The target is probable prefoldin subunit 4 from Dictyostelium discoideum.

Target sequence: MSKTMIEKVDEVLETEVCAADQKMINLFGRLNNRKHELMREKKAKQEDLEKATDSQDDLFIADDDSKFKYSMGEAFLEVNKEDAESLIEKYINKLEEDIKKIDSDINDINEKHKELKVILYAKFKNSINLEE

Starting minibinder: MSAIEQAYLRWLKKNEQLDNVVPGGVLDNKDGTQSIYYFDANTEKVYKFVMDQKGDYEVIERN

Here is the predicted structure of the unmutated complex.
């Protein structure tokens, strides 16, 4: 170990990583991975919400006798304007619900991260990098 | 050693938890209480040990 590395390690050598510490660090990492998964899911749902809102606006100005194609798996179902409006409104409501749930879950993780950081930085100080 | 740290250690010893926790430092809360966050390796959860100015304490699971 170089002299420089020894000096840096000496500043934190009084702290040892034991099994309990490893479990806490692993918990932080699992929560961080889950947070980033939620962030990706939220972005996808926000993009879908924007597209669905645009479609709802287009539907609103369409003629009453218009027909629309509704995506069902790998196929399309033809529906009238009234049924299309009901389907798109339900879909938008579901997306908004999903986004709210995702935001709540992210906030919970952020609180757990803050509390874990208090413990980890008290023990390890400058020797650990906790990226969220 | 501060009063909260002594209370925290006595409580952990009474509950036979000394060997499986990782403590944080003492925090001063805005309401005049103090707290110590800790991780319990057996439950894999974070807890908050809170003590008021009278020396009364409680332990709150933080998940």
């Amino acid at each position: 170990m170089s002299k420089t590395m020894i000096e840096k390690v000496d500043e934190v050598l009084e702290t040892e990583v034991c099994a309990a510490d490893q479990k806490m660090i692993n918990l932080f990492g699992r929560l961080n991975n889950r947070k980033h998964e939620l962030m990706r899911e939220k972005k996808a749902k926000q993009e879908d919400l924007e597209k669905a809102t645009d479609s709802q606006d287009d539907l609103f100005i369409a003629d009453d006798d218009s027909k629309f194609k509704y995506s069902m798996g790998e196929a399309f179902l033809e529906v009238n304007k009234e049924d299309a409006e009901s389907l798109i409104e339900k879909y938008i409501n579901k997306l908004e619900e999903d986004i709210k749930k995702i935001d709540s879950d992210i906030n919970d993780i952020n609180e757990k991260h803050k509390e874990l950081k208090v413990i980890l930085y008290a023990k390890f100080k400058n020797s650990i990098n906790l990226e969220e | 050693m501060s009063a909260i740290e002594q209370a925290y250690l006595r409580w952990l010893k009474k509950n036979e938890q000394l060997d499986n926790v990782v403590p944080g430092g003492v925090l001063d809360n805005k309401d005049g209480t103090q707290s110590i966050y800790y991780f319990d390796a057996n439950t894999e959860k974070v807890y908050k040990f809170v003590m008021d100015q009278k020396g009364d304490y409680e332990v709150i699971e933080r998940n």

All structures and binding effects described here are computed by a model, and none has been measured.

## Candidate 1: Y38->L

Binder Y38, on strand 3, only grazes target I119. Swapping it for leucine is predicted to be beneficial, and this candidate becomes the parent, the design on which further swaps are made.

L38 makes the same faint contact, so the gain may come from how the surrounding sheet settles. Binder F39 takes over from V46 against target L116, while binder V46 and the backbone hydrogen bond of E44 engage target K112. E44 also lets go of target K23.

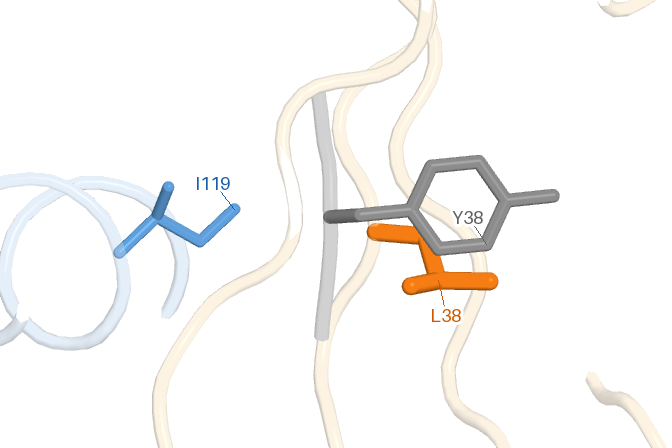
Y38->L beside target I119, with the old side chain in gray, the new one in orange and the target in blue. Dashes in these pictures mark polar contacts in a single prediction; some don't hold up in repeat predictions, and the text doesn't count them.

## Candidate 2: V46->I, E61->D, R62->K

In the parent, V46 rests against target K112 and E115, R62 forms a salt bridge with target E115, and E61 has no lasting contact. The set is predicted to be neutral and is not kept.

I46 extends to target L116 and K62 preserves the bridge, but binder F39 leaves L116 and binder L27 leaves target V118. Such gains and losses may cancel.

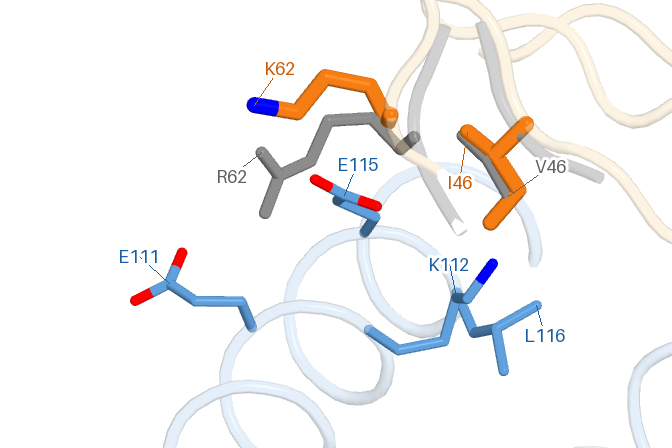
V46->I and R62->K with target E111, K112, E115 and L116.

## Candidate 3: Y37->K

Y37, on binder strand 3, lies across target E115, V118 and I119. Lysine here is predicted to be deleterious, so the tyrosine stays.

K37 reaches the same residues and even adds a salt bridge to E115, while binder A41 loses its hydrogen bond to target K23. A flexible, charged chain probably covers the target's valine and isoleucine less well than a broad ring does.

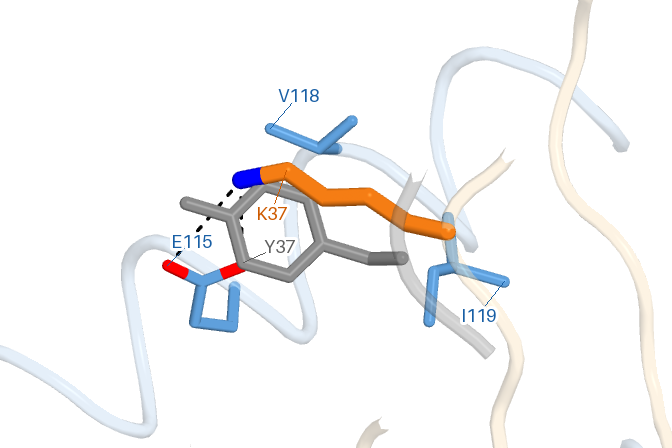
Y37->K against target E115, V118 and I119.

## Candidate 4: N20->I, V22->E, P23->W

V22, on binder strand 1, sits against target M24 and I119, while binder N20 and P23 brush target A20 and I119, respectively. Together the swaps are predicted to be strongly deleterious.

The modelled pose shifts, with W23 meeting K3 and I6 near the target's N-terminus. E22 pairs with target K3 and K123, but gives up I119 and lies near the like-charged D21. An acid may be a poor match for this hydrophobic spot, although the other swaps could share the blame.

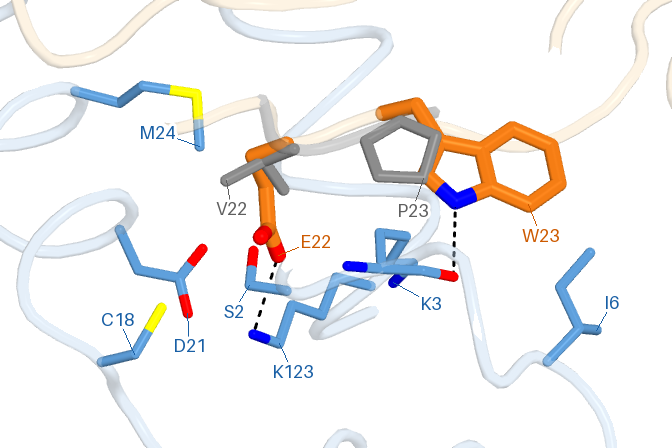
V22->E and P23->W, with the parent laid onto the new pose, near target K3, I6, D21, M24 and K123.

## Candidate 5: V22->G, P23->W

Tryptophan again replaces binder P23, at the edge of target I119, and glycine replaces the valine that contacts target M24 and I119. The predicted effect is strongly deleterious.

The model cannot place this binder reliably, so there are no new contacts to read. Removing both a valine side chain and a rigid proline could loosen strand 1.

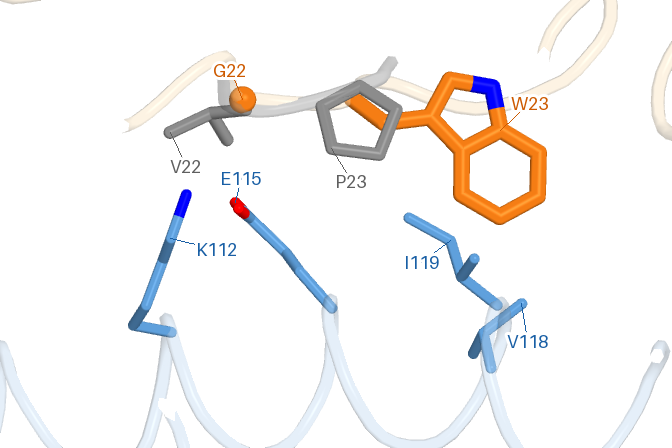
V22->G and P23->W, with the parent overlaid on the new pose, near target K112, E115, V118 and I119.

## Candidate 6: F39->L, E44->D

Binder F39, on strand 3, nestles among target K23, M24, L27 and L116. Binder E44, on strand 4, has a salt bridge to target R30 and a backbone hydrogen bond with target K112. Shrinking both is predicted to be strongly deleterious.

No dependable pose emerges. Each swap preserves chemical class, which suggests that size or shape matters at one or both sites: leucine covers less surface, and aspartate has less reach.

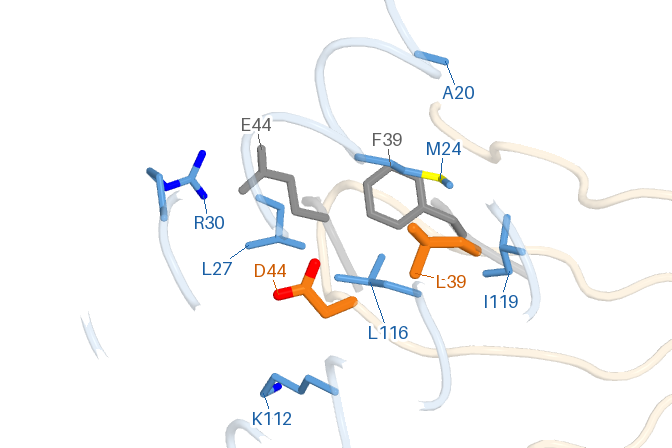
F39->L and E44->D among target M24, L27, R30, K112 and L116.

## Candidate 7: F39->S, A41->E, N63->Q

Here the F39 ring, which lies on target M24 and its neighbours, changes along with two binder loop residues. A41 touches target A20 and has a backbone hydrogen bond with target K23, and N63 has one with target K112. This combination is predicted to be strongly deleterious.

The binder's position becomes uncertain. Loss of the ring is a plausible cause, as is a long acid in alanine's small space.

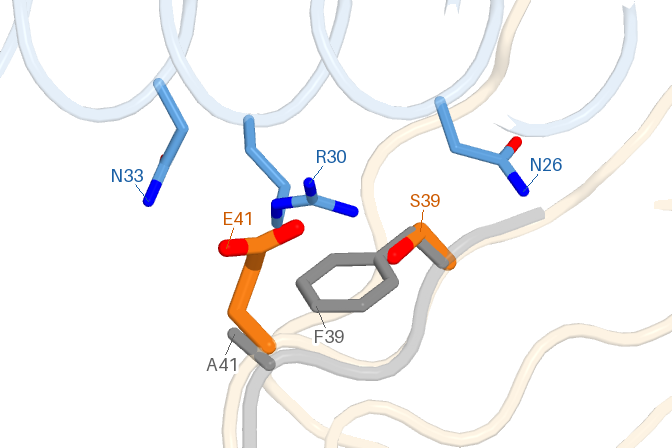
F39->S and A41->E, with the parent superposed on the new pose, near target N26, R30 and N33.

## Candidate 8: N20->D

Binder loop residue N20 makes only glancing contact with target A20. On its own, aspartate is predicted to be deleterious, and the parent is unchanged.

D20 has no steady partner, and binder L27 slips off target V118, though binder V22 gains target K123. The added charge may nudge the loop away, but so faint a contact offers little explanation.

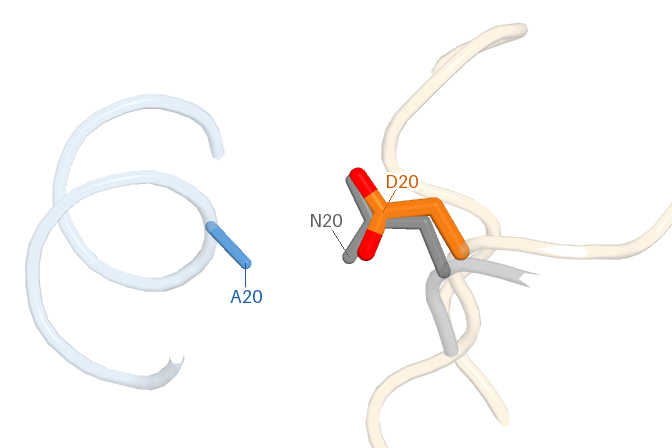
N20->D next to target A20.

## Candidate 9: D40->N, A41->F

Binder D40 has no stable contact with the target, whereas its neighbour A41 fits against target A20 and K23. The pair of swaps is predicted to be strongly deleterious.

The model finds no trustworthy arrangement. A phenyl ring may not fit where the backbone comes close enough to hydrogen bond, and the change at D40 could also disturb the adjoining loop.

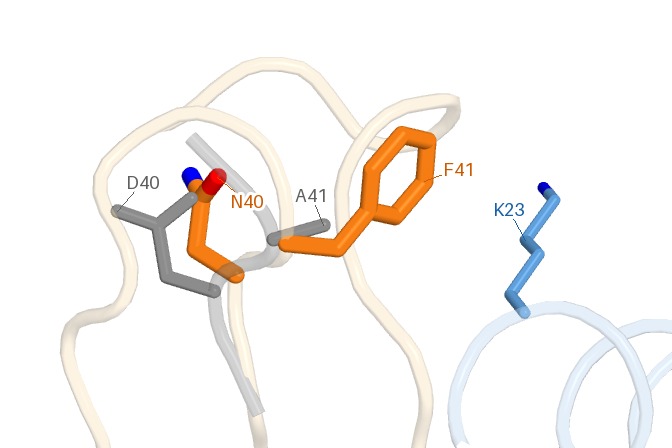
A41->F and D40->N, with the parent laid onto the new pose, near target K23.

## Candidate 10: G25->D, V46->I

G25, in a binder loop, skims target A122, and V46, on strand 4, contacts target K112 and E115. These swaps are predicted to be beneficial, and both pass into the new parent.

D25 now rests on target A122, and I46 adds target L116, with no contacts lost elsewhere. Fuller packing probably helps. Neither swap can take sole credit, since I46 makes the same contacts in the neutral candidate 2.

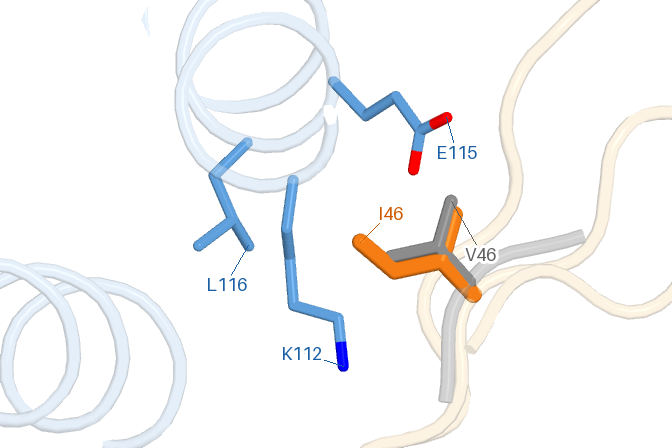
V46->I against target K112, E115 and L116.

## Candidate 11: P23->M, D25->M, I46->W

In this parent, P23 grazes target I119, D25 meets target A122, and I46 lies among target K112, E115 and L116. Enlarging all three is predicted to be strongly deleterious.

The resulting pose is too uncertain to interpret. Tryptophan may overfill a site that accommodates valine or isoleucine, though the methionines could also contribute.

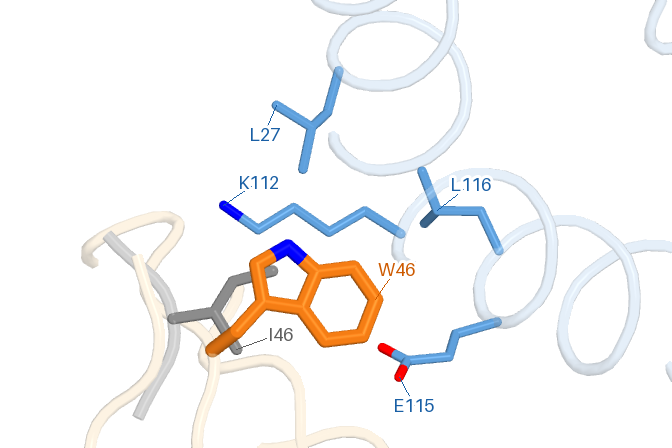
I46->W with target L27, K112, E115 and L116.

## Candidate 12: W11->Y, N20->D, L38->F

W11, in the binder's helix, has no steady target contact, while binder N20 and L38 lightly touch target A20 and I119, respectively. The trio is predicted to be beneficial and is carried forward as the parent.

The new side chains remain just as peripheral. Binder E44 regains contact with target K23, and binder Y37 loses target V118, which does not explain the gain. Because N20->D alone is unfavorable in candidate 8, it may be a passenger here, or its effect may depend on the rest of the sequence.

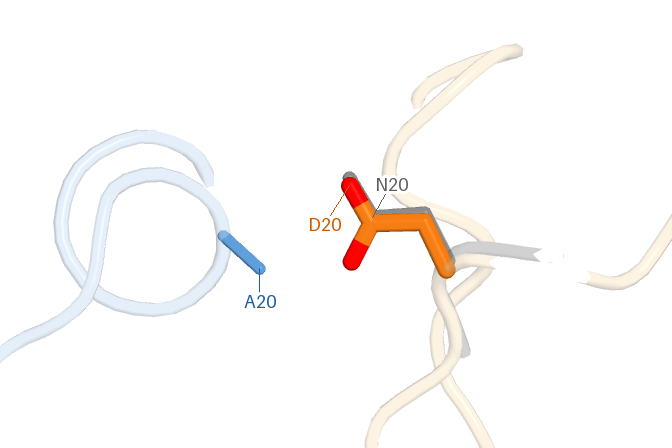
N20->D beside target A20.

## Candidate 13: K14->E, V22->I, G24->A

Binder V22 contacts target M24 and I119, binder G24 skirts target V118, I119 and A122, and K14 in the binder's helix has no regular target partner. The swaps are predicted to be deleterious and are dropped.

I22 adds target A20 and D21, and A24 settles on target V118 and I119, but binder D25 comes off target A122. The extra bulk may shift the loop, so a wider footprint need not mean a better fit.

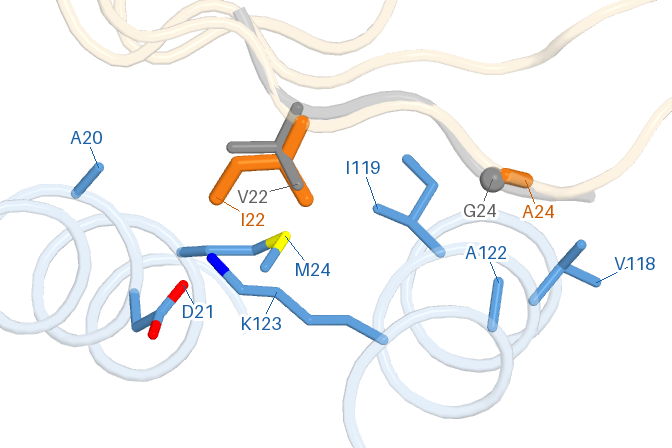
V22->I and G24->A with target A20, D21, M24, V118, I119 and A122.

## Candidate 14: I46->K, R62->D, N63->Q

All three binder positions face the same target helix: I46 lies on its K112, E115 and L116, R62 pairs with E115, and N63 has a backbone hydrogen bond with K112. Changing them together is predicted to be strongly deleterious.

No reliable complex is modelled. Repulsion is a reasonable guess, because in the parent's pose K46 would approach target K112 and D62 would face target E115.

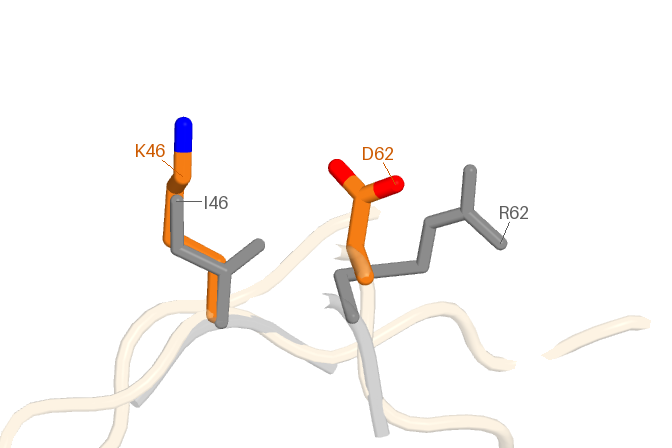
I46->K and R62->D, with the parent overlaid on the new pose and no target residue near enough to draw.

## Candidate 15: D20->E

The parent's D20 just reaches target A20. Lengthening it by one methylene is predicted to be deleterious.

E20 holds no steady contact, although binder F39 gains target L27 and binder E44 forms a salt bridge with target K23. As in candidate 8, the light touch on A20 disappears, but the contacts give no clear cause.

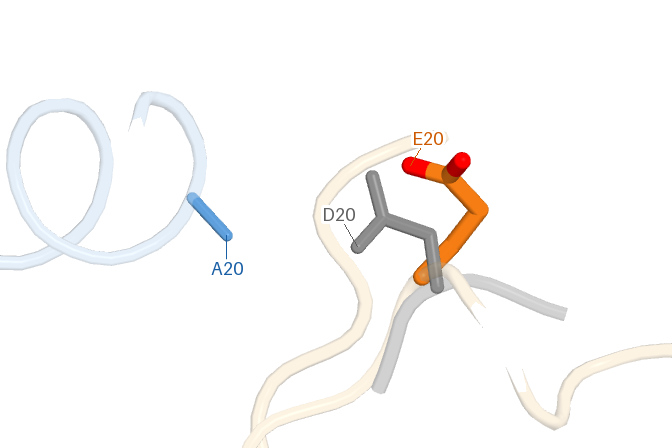
D20->E near target A20.

## Candidate 16: K14->E, E16->P, V22->I

Of these binder residues, only V22 consistently meets the target, at M24 and I119. The prediction for the set is deleterious.

I22 spreads onto target A20 and K123. Meanwhile binder I46 trades target E115 for target L27, and binder N63 loses its hydrogen bond with target K112. Either the larger residue or the backbone restraint of proline could be tilting the binder.

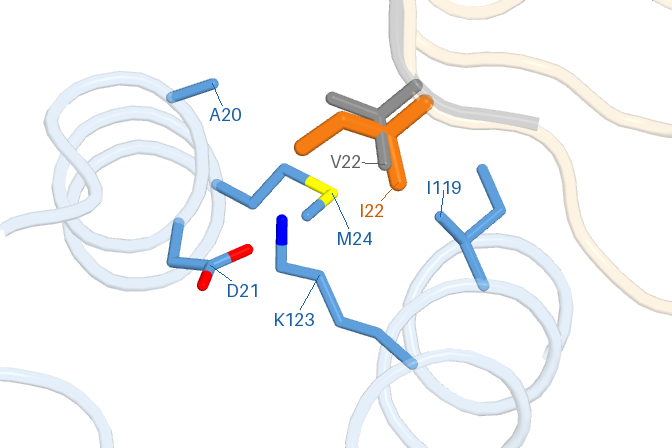
V22->I among target A20, D21, M24, I119 and K123.

## Candidate 17: V22->R, L27->V

Binder V22 lies against target M24 and I119, and binder L27, on strand 2, against target V118. This pair is predicted to be neutral, so the parent stands.

V27 still reaches V118. R22 loses target I119 and approaches the positive target K123, yet lies along target A20 and M24. Arginine's aliphatic stem may partly stand in for valine, so the position does not appear to exclude every charged residue.

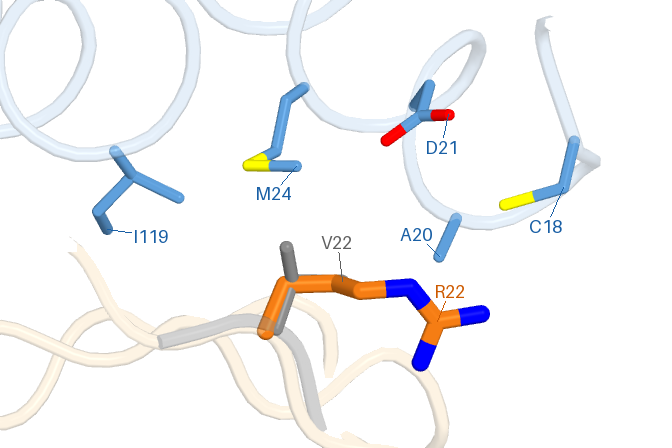
V22->R with target C18, A20, D21, M24 and I119.

## Candidate 18: Q17->G, K30->S, R62->K

Binder loop residues Q17 and K30 make no lasting target contact, while R62 forms the salt bridge to target E115. A neutral effect is predicted, and the swaps are not retained.

K62 maintains the bridge, as it does in candidate 2, suggesting that either positive side chain can serve.

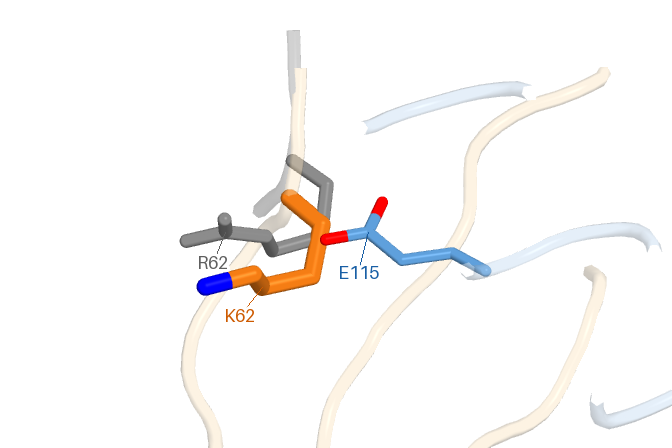
R62->K facing target E115.

## Candidate 19: Q6->L, V22->I, K54->D

Binder V22, on target M24 and I119, now changes alongside helix residue Q6 and loop residue K54, neither of which steadily touches the target. The candidate is predicted to be deleterious.

I22 adds target A20 and D21, while the hydrogen bond between binder N63 and target K112 is lost. V22->I is common to three unfavorable candidates, making it the likely cause, although it is never tested alone.

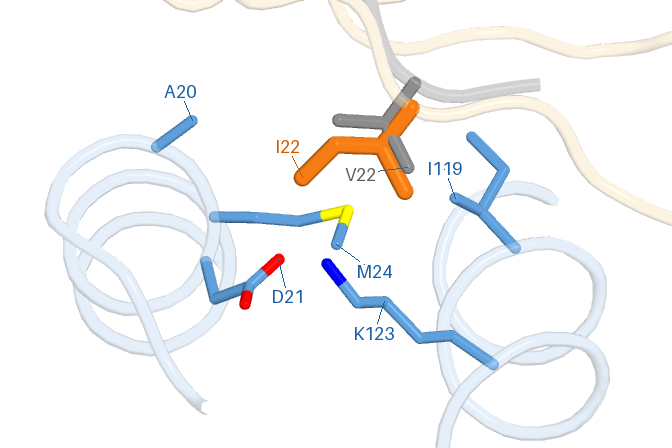
V22->I beside target A20, D21, M24, I119 and K123.

## The final design and what the predictions favor

Candidate 12 ranks best overall, differing from the start by W11->Y, N20->D, G25->D, Y38->F (by way of leucine) and V46->I. Its predicted binding is far better than the starting design's, with moderate confidence in the modelled interface.

Final sequence: MSAIEQAYLRYLKKNEQLDDVVPGDVLDNKDGTQSIYFFDANTEKIYKFVMDQKGDYEVIERN

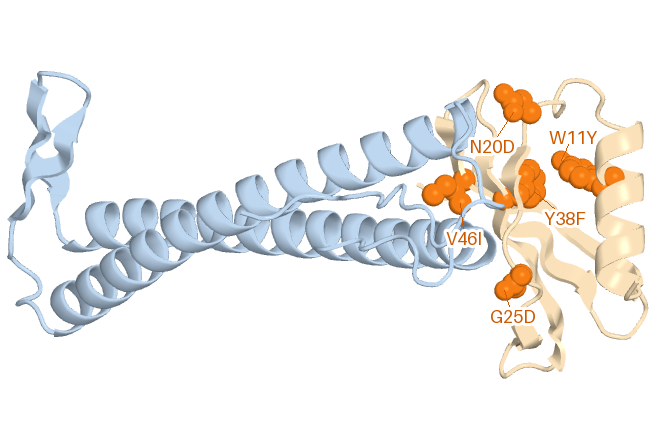
The final complex, with the target in pale blue, the binder in pale orange and the side chains that differ from the start as orange spheres.

The predictions favor a binder sheet that lays closely fitted hydrophobic side chains on the target helices around M24, L116, V118 and I119. On the binder, that means aromatic rings at 37 and 39, valine at 22, isoleucine or valine at 46, and leucine or valine at 27. A small alanine at 41 suits the close approach to target A20 and K23.

Around that core, they favor complementary charges: glutamate at binder 44 for target R30, and arginine or lysine at binder 62 for target E115. Binder D25 against target A122 and the backbone hydrogen bond between binder N63 and target K112 complete the rim. Peripheral positions can count too, as leucine at binder 38 is preferred to tyrosine despite scarcely meeting the target.

The predictions disfavor lysine at binder 37, even with its added salt bridge, and glutamate at 20. On the less direct evidence of combined swaps, they also argue against shrinking F39, enlarging A41, placing tryptophan or lysine at 46, reversing the charge at 62, and putting glycine, glutamate or isoleucine at 22.